A phenylalanine on a short helix is the landmark of this site on the ribonuclease P protein component from Gammaproteobacteria. Beside it lie a set of strands and a loop rich in positive charge.

Target sequence: MARFTRRARLSKPGDFDTAFERGRRIQERHLTAIVVANALGHPRLGLAIARKSVALATQRNRIKRVIRESFRMHQHELGALDIVILARPGCAHAGAAGLNRSLERLWSRIAALSASSSSA

The starting design is a 63-residue minibinder that meets the site with two helices: MSALDELEEAEVEAYIELLSGVYHFLDATGDPELAKEVGRRGMAALREAFREARERIERAEAQ

Here is the predicted structure of the unmutated complex.
């Protein structure tokens, strides 16, 4: 059990700047992903679960936990991408099942994007 | 010590709120050029504000 790649998180303000400037937006129910290529050979995850979108801290923490766990389970499929997940209005009302459905659709579309760009 | 760590966490959180607002604004208006300009201006303002806040903490800790 090795976890050295586990801490794949976006933590620098510049990373969010880059996602804003160059990212491709993929929108699903409850969540939006902003995706930008990186040079790291593995995916990284940034969480932008704003207080304006999800007012209660316990709900933000719940939503963040669901997203992190889903990312951990799917990260091998995602390629060398920086991925920022934003909460859409109404996200706080989504239960874990609804969030996981949205996340699985997001990861699938992100993985397809990676596979498409590698075709020459 | 932990003052700079707390500031860095606040900086990331401020960027999170700005990004969220910019993309919600884009969703509501359908105006990507205006959304980009708003985001660009907001990011620049946050960078400058946090740069100054960091300098103030560093001066205080050097005493």
């Amino acid at each position: 059990m090795a976890r050295f790649t586990r801490r794949a998180r976006l933590s620098k303000p510049g990373d969010f700047d880059t996602a804003f400037e160059r990212g491709r937006r993929i929108q699903e129910r409850h969540l939006t992903a902003i995706v930008v290529a990186n040079a790291l050979g593995h995916p990284r995850l940034g969480l932008a679960i704003a207080r304006k979108s999800v007012a209660l801290a316990t709900q933000r923490n719940r939503i963040k936990r669901v997203i992190r766990e889903s990312f951990r389970m799917h990260q091998h499929e995602l390629g060398a991408l920086d991925i920022v997940i934003l909460a859409r209005p109404g996200c706080a009302h989504a239960g874990a099942a609804g969030l996981n459905r949205s996340l699985e659709r997001l990861w699938s579309r992100i993985a397809a994007l990676s596979a498409s760009s590698s075709s020459a | 010590m932990s003052a700079l760590d707390e500031l860095e966490e606040a900086e990331v959180e401020a960027y999170i709120e700005l990004l969220s607002g910019v993309y919600h604004f884009l969703d509501a208006t359908g105006d990507p050029e205006l959304a980009k300009e708003v985001g660009r201006r907001g990011m620049a303002a946050l960078r400058e504000a946090f740069r100054e806040a960091r300098e103030r903490i560093e001066r205080a800790e050097a005493q």

Every structure and every change in binding described here is computed, not measured. Each variant is made from the template, the best design so far, and is compared with it.

## Variant 1

Problem: If L26->Y goes into the binder, is the modelled complex more or less stable?

Solution: About equally stable, so the template stays. On binder helix 1, L26 only grazes target R25, whereas tyrosine rests against it. Binder I16 meanwhile loses target F16, which may offset the gain.

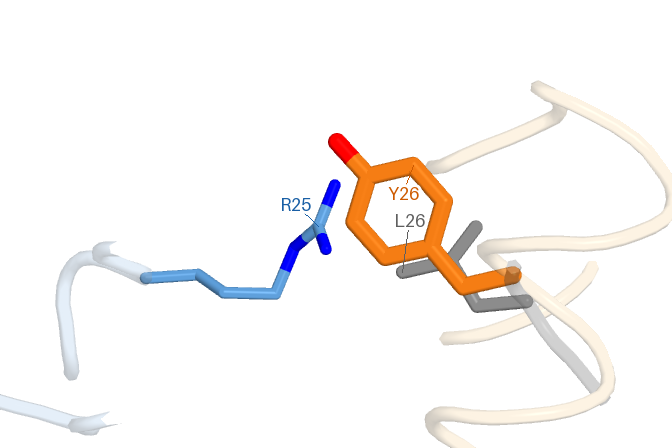
L26->Y beside target R25, with the old side chain gray, the new one orange and the target blue. Dashes in these pictures mark polar contacts in a single prediction; the text goes by what most predictions agree on, which may be fewer bonds.

## Variant 2

Problem: What is the predicted binding consequence of M43->F?

Solution: Enhanced binding, and this becomes the template. From binder helix 2, methionine reaches only target D17. Phenylalanine keeps that contact and adds target F16 and F20, probably because its broad ring suits their aromatic surface.

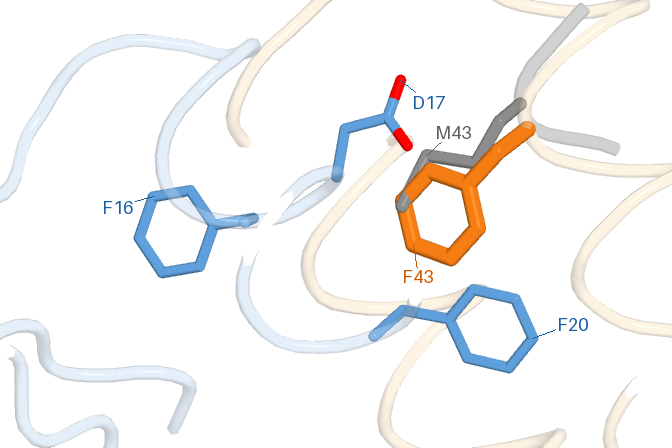
M43->F with target F16, D17 and F20.

## Variant 3

Problem: Can I order E17->Y, Y23->V and R47->Y together and expect to keep binding?

Solution: No, predicted binding drops sharply, and the template stands. In the template, binder E17 hydrogen-bonds to the backbone of target R51, Y23 lies against target R25 and I34, and R47 forms a salt bridge with target D17. The variant cannot be placed reliably, so its contacts are unknown, though disturbing all these anchors is a plausible cause.

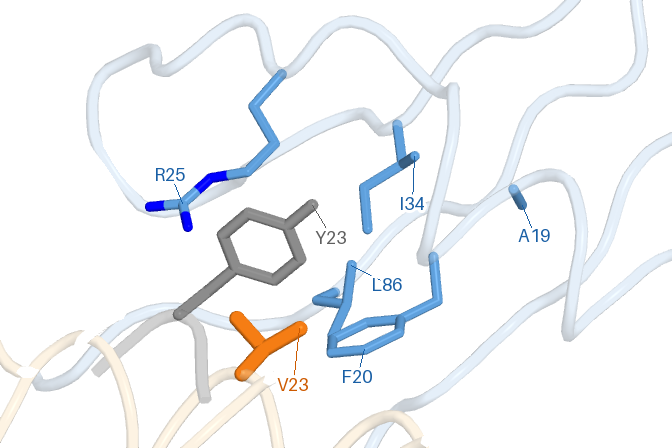
Y23->V with target A19, F20, R25, I34 and L86.

## Variant 4

Problem: With Y15->Q in the binder, is the complex predicted to be more or less stable?

Solution: Far more stable, and the mutation is carried forward. On binder helix 1, tyrosine leans on target P13 and D17. Glutamine touches target P13 and F16 and hydrogen-bonds to the P13 backbone, suggesting that a slim amide can reach a partner the ring cannot. Elsewhere, binder Y23 gains target L86, while binder I16 loses target F16.

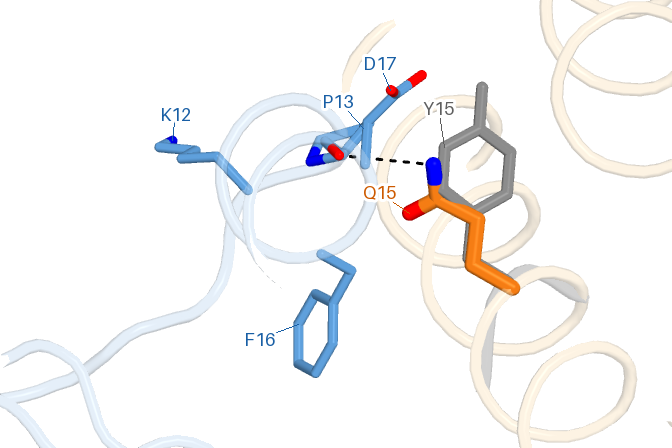
Y15->Q with target K12, P13, F16 and D17.

## Variant 5

Problem: How would you summarise the computed effect of I16->V, E17->R and L19->F?

Solution: Greatly reduced binding, so none is kept. Binder F19 spreads beyond target F20 to neighbors including I34, V84 and L86, and V16 trades target A50 for F16. But binder R17 loses glutamate's hydrogen bonds to the backbone of target R51 and K52, and the bonds from binder S20 to target S53 and binder E8 to target K12 also go. The basic loop may repel arginine, although the mutations are not tested separately.

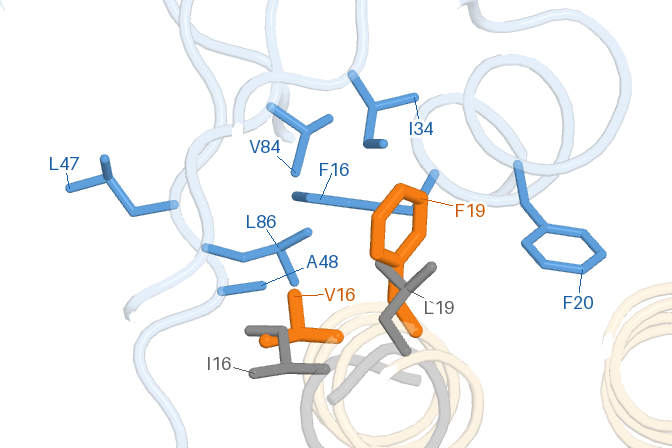
L19->F and I16->V with target F16, F20, I34, A48, V84 and L86.

## Variant 6

Problem: Can I order E8->Q, L19->K and R40->E and expect binding to hold?

Solution: No, predicted binding falls steeply, and the template is unchanged. The mutations remove the charges behind two salt bridges, binder E8 to target K12 and binder R40 to target E21, and put lysine where leucine meets target F20. Any of these could hurt, but no dependable arrangement emerges to show which.

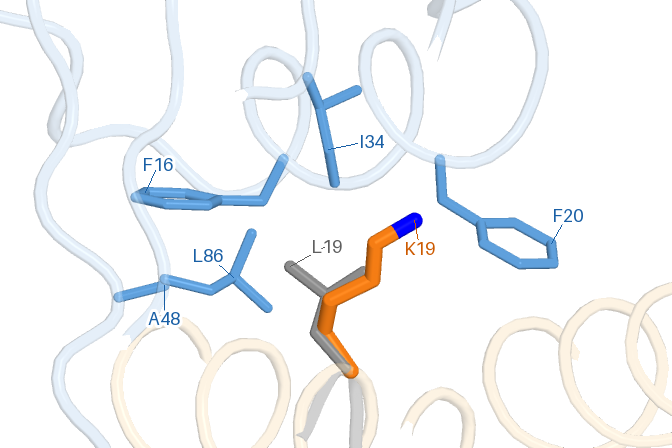
L19->K, laid onto the template's pose, with target F16, F20, I34, A48 and L86.

## Variant 7

Problem: If L26->F, F43->A and R47->V go in, does the modelled complex gain or lose stability?

Solution: It loses a great deal, and the variant is set aside. Its position on the target is uncertain. Alanine is presumably too small to cover target F16, D17 and F20 as binder F43 does, and valine cannot form R47's salt bridge to target D17. A ring at binder position 26, where leucine skims target R25, does not rescue the combination.

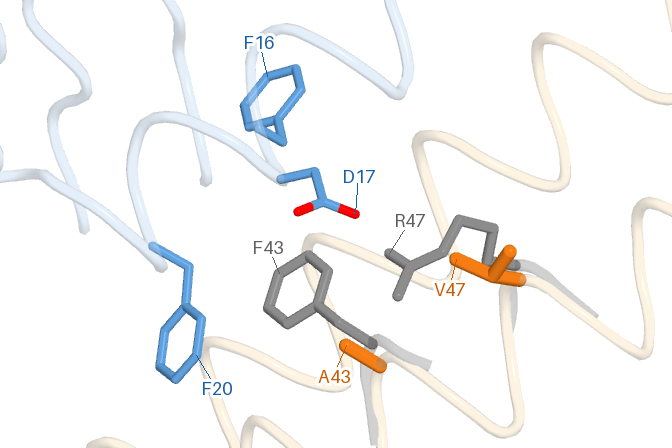
F43->A and R47->V with target F16, D17 and F20.

## Variant 8

Problem: What does E11->Q do to predicted binding?

Solution: It leaves it essentially unaltered, and the template keeps E11. Either side chain on binder helix 1 rests against target P13, so the charge appears unimportant. Binder Q15 gains a hydrogen bond to target D17 without evident benefit.

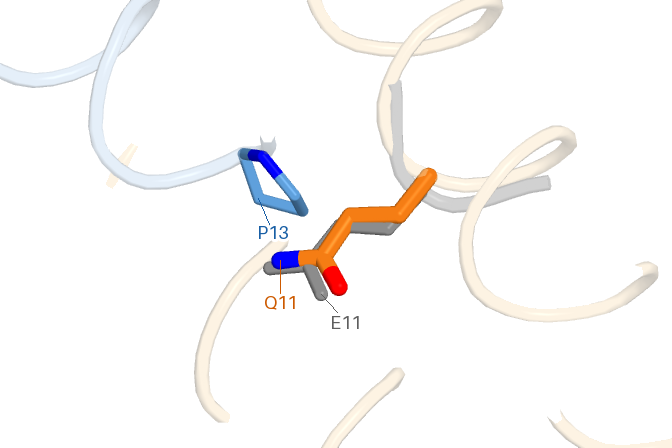
E11->Q beside target P13.

## Variant 9

Problem: Can I order V22->I without worrying about binding?

Solution: Binding is predicted to hold steady, and the template stays. On binder helix 1, valine hardly reaches target F20, while the larger isoleucine settles against it. That extra contact seems to be worth little.

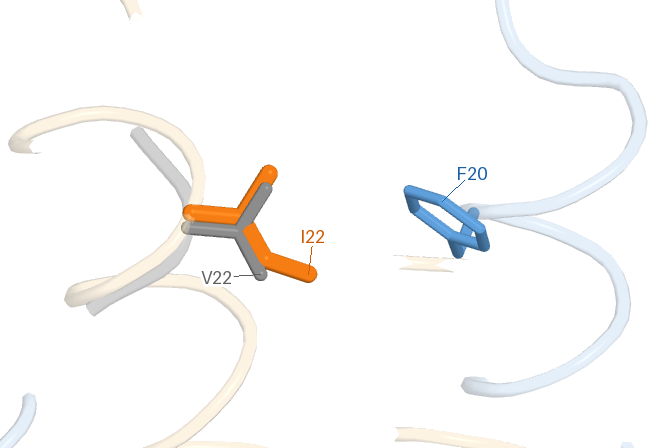
V22->I beside target F20.

## Variant 10

Problem: Does V22->F make the modelled complex more or less stable?

Solution: About equally stable, so V22 remains. The new ring meets target F20, which valine only brushes, and binder R40 now touches it too. As with isoleucine, added bulk brings no clear gain, perhaps because binder L19 and F43 already cover that target ring.

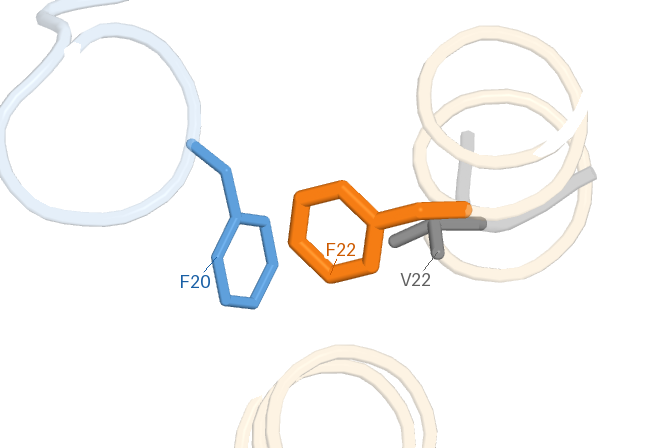
V22->F beside target F20.

## Variant 11

Problem: What is the expected binding consequence of E11->Q, Y23->Q and H24->E?

Solution: Enhanced binding, and all three enter the template. Binder Y23 lies on target R25, I34 and L86, whereas Q23 hydrogen-bonds to target R25, Q27 and T32 and touches R88. Binder H24 has no lasting partner, but E24 forms a salt bridge with target K52. Binder Q11 stays on target P13. Since E11->Q alone is neutral, the gain probably involves the new polar pairings, though their shares cannot be separated.

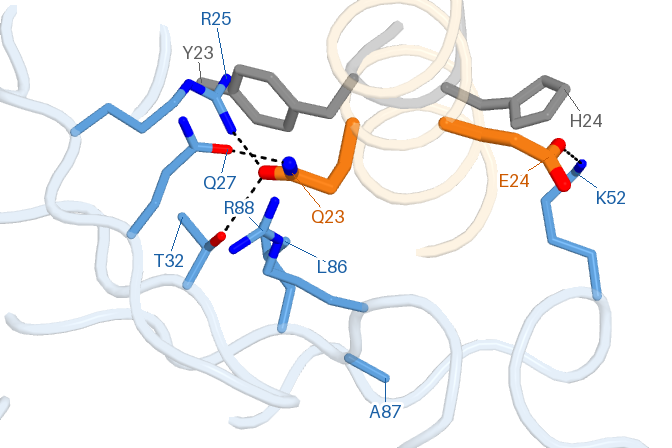
Y23->Q and H24->E with target R25, Q27, T32, K52 and R88.

## Variant 12

Problem: Can I order Q15->R and expect to keep binding?

Solution: No, predicted binding drops, so Q15 stays. Arginine keeps the hydrogen bond to the target P13 backbone and the contact with F16, and forms a salt bridge with target D17 in place of a hydrogen bond. These local contacts do not explain the drop. Binder E8 does lose its salt bridge to target K12, so fitting the longer side chain may carry a cost nearby.

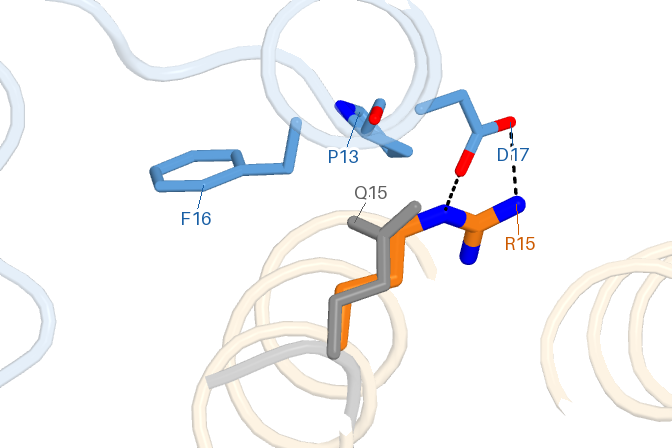
Q15->R with target P13, F16 and D17.

## Variant 13

Problem: With E17->D, L19->R and R40->E, is the complex predicted to be more or less stable?

Solution: Far less stable, and the template stands. No trustworthy placement is found. Aspartate may be too short for binder E17's bonds to the backbone of target R51 and K52, and arginine brings charge to where L19 meets nonpolar target F20 and L86. Binder R40 only skims target F20 and E21, but glutamate there could repel the latter.

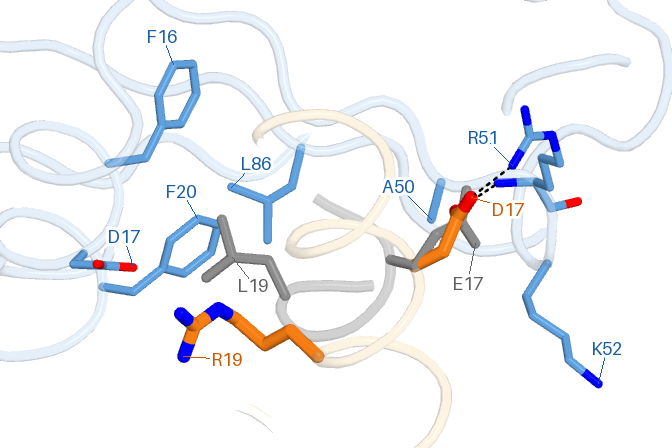
L19->R and E17->D with target F20, A50, R51, K52 and L86.

## Variant 14

Problem: How would you summarise the computed effect of E8->F, I16->F and V22->D?

Solution: Greatly reduced binding, so none is adopted. With no reliable pose, the reasons are inferred from the template. Binder F8 cannot make the salt bridge to target K12, a ring replacing binder I16 may crowd target A48 and A50, and binder D22 puts a charge near target F20.

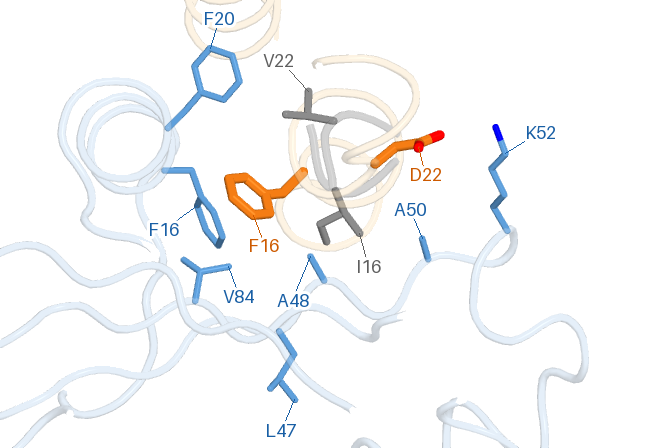
I16->F and V22->D with target F16, F20, A48 and A50.

## Variant 15

Problem: Can I order E17->D, G39->N and R47->N and expect binding to hold?

Solution: No, predicted binding is much weaker, and the template stays. Binder D17 forms a salt bridge with target R51 but lacks glutamate's bonds to the loop backbone. On helix 2, N39 bonds to the backbone of target D17 and presses on F20, which glycine scarcely reaches. However, binder N47 gives up the salt bridge to target D17, and binder Q15 loses target F16 and D17. The new contacts seem a poor exchange for the old.

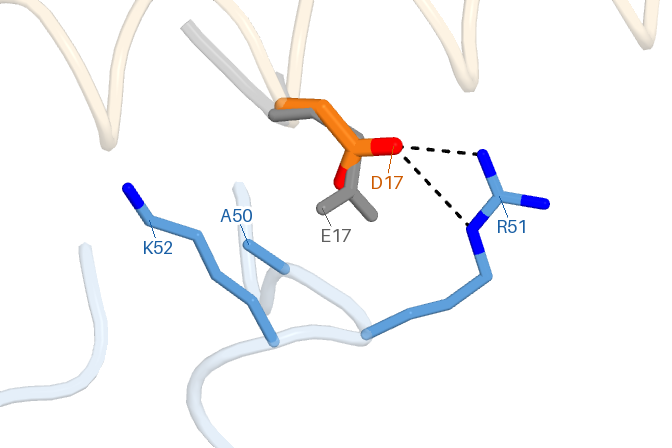
E17->D with target A50, R51 and K52.

## Variant 16

Problem: If Q15->I goes into the binder, is the modelled complex more or less stable?

Solution: Far less stable, so Q15 is retained. The variant has no well-defined position on the target. Isoleucine's side chain cannot make glutamine's hydrogen bonds to target D17 and the P13 backbone, and its branched shape may fit poorly there.

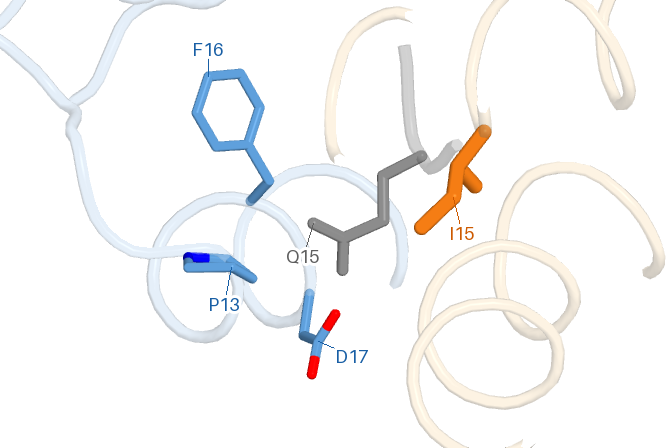
Q15->I with target P13, F16 and D17.

## Variant 17

Problem: What is the predicted binding consequence of Q15->Y, Q23->L and E24->D?

Solution: Reduced binding, leaving the template in place. Binder Y15 touches target P13, F16 and D17, and L23 touches target R25 and L86, but both lack the glutamines' hydrogen bonds. Binder D24 keeps the salt bridge to target K52. Elsewhere, binder E13 gains one with target R51 and binder D27 loses one with target R88. The missing hydrogen bonds are a likely cause, in line with variant 4.

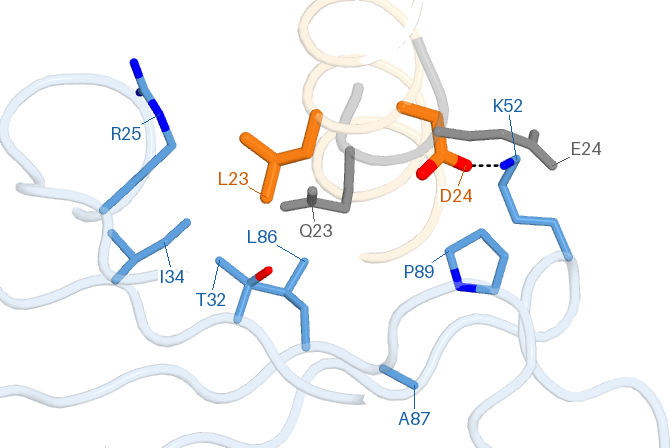
Q23->L and E24->D with target R25, T32, K52 and L86.

## What this target wants

The best design overall is variant 11, which carries E11->Q, Y15->Q, Y23->Q, H24->E and M43->F and is predicted to bind far better than the start.

Final sequence: MSALDELEEAQVEAQIELLSGVQEFLDATGDPELAKEVGRRGFAALREAFREARERIERAEAQ

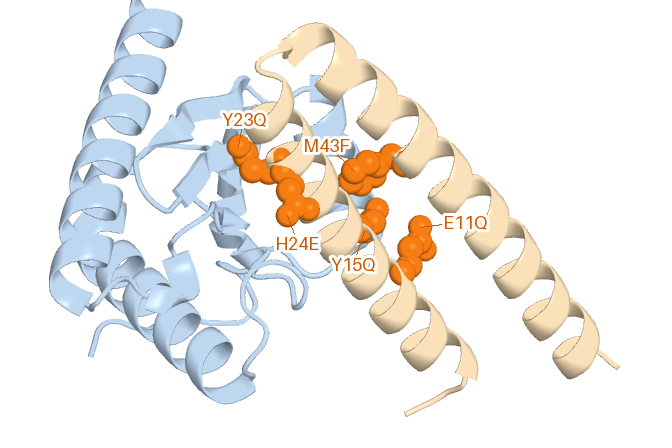
The whole final complex, with the target pale blue, the binder pale orange and the side chains that differ from the start as orange spheres.

The predictions favor nonpolar cover for target F20, surrounded by well-matched polar contacts. The clearest evidence, from single mutations, is for phenylalanine at binder position 43, against target D17 and F20, and glutamine at position 15, bonded to the target P13 backbone. Tyrosine, arginine and isoleucine all fare worse at 15.

Evidence from combined mutations is less direct. Facing the target's basic loop, the predictions favor glutamate at binder position 17 for its backbone hydrogen bonds and an acidic residue at 24 for target K52. Facing the strands, they favor glutamine at 23, with isoleucine at 16 and leucine at 19 as medium-sized nonpolar contacts. They also favor keeping the salt bridges from binder E8 to target K12 and from binder R47 to target D17.

Extra bulk at binder position 22 or 26 makes little predicted difference, as does removing the charge at 11. The combinations to avoid are those that put a charge at 19, replace the glutamate at 17, or strip helix 2 of F43 or R47.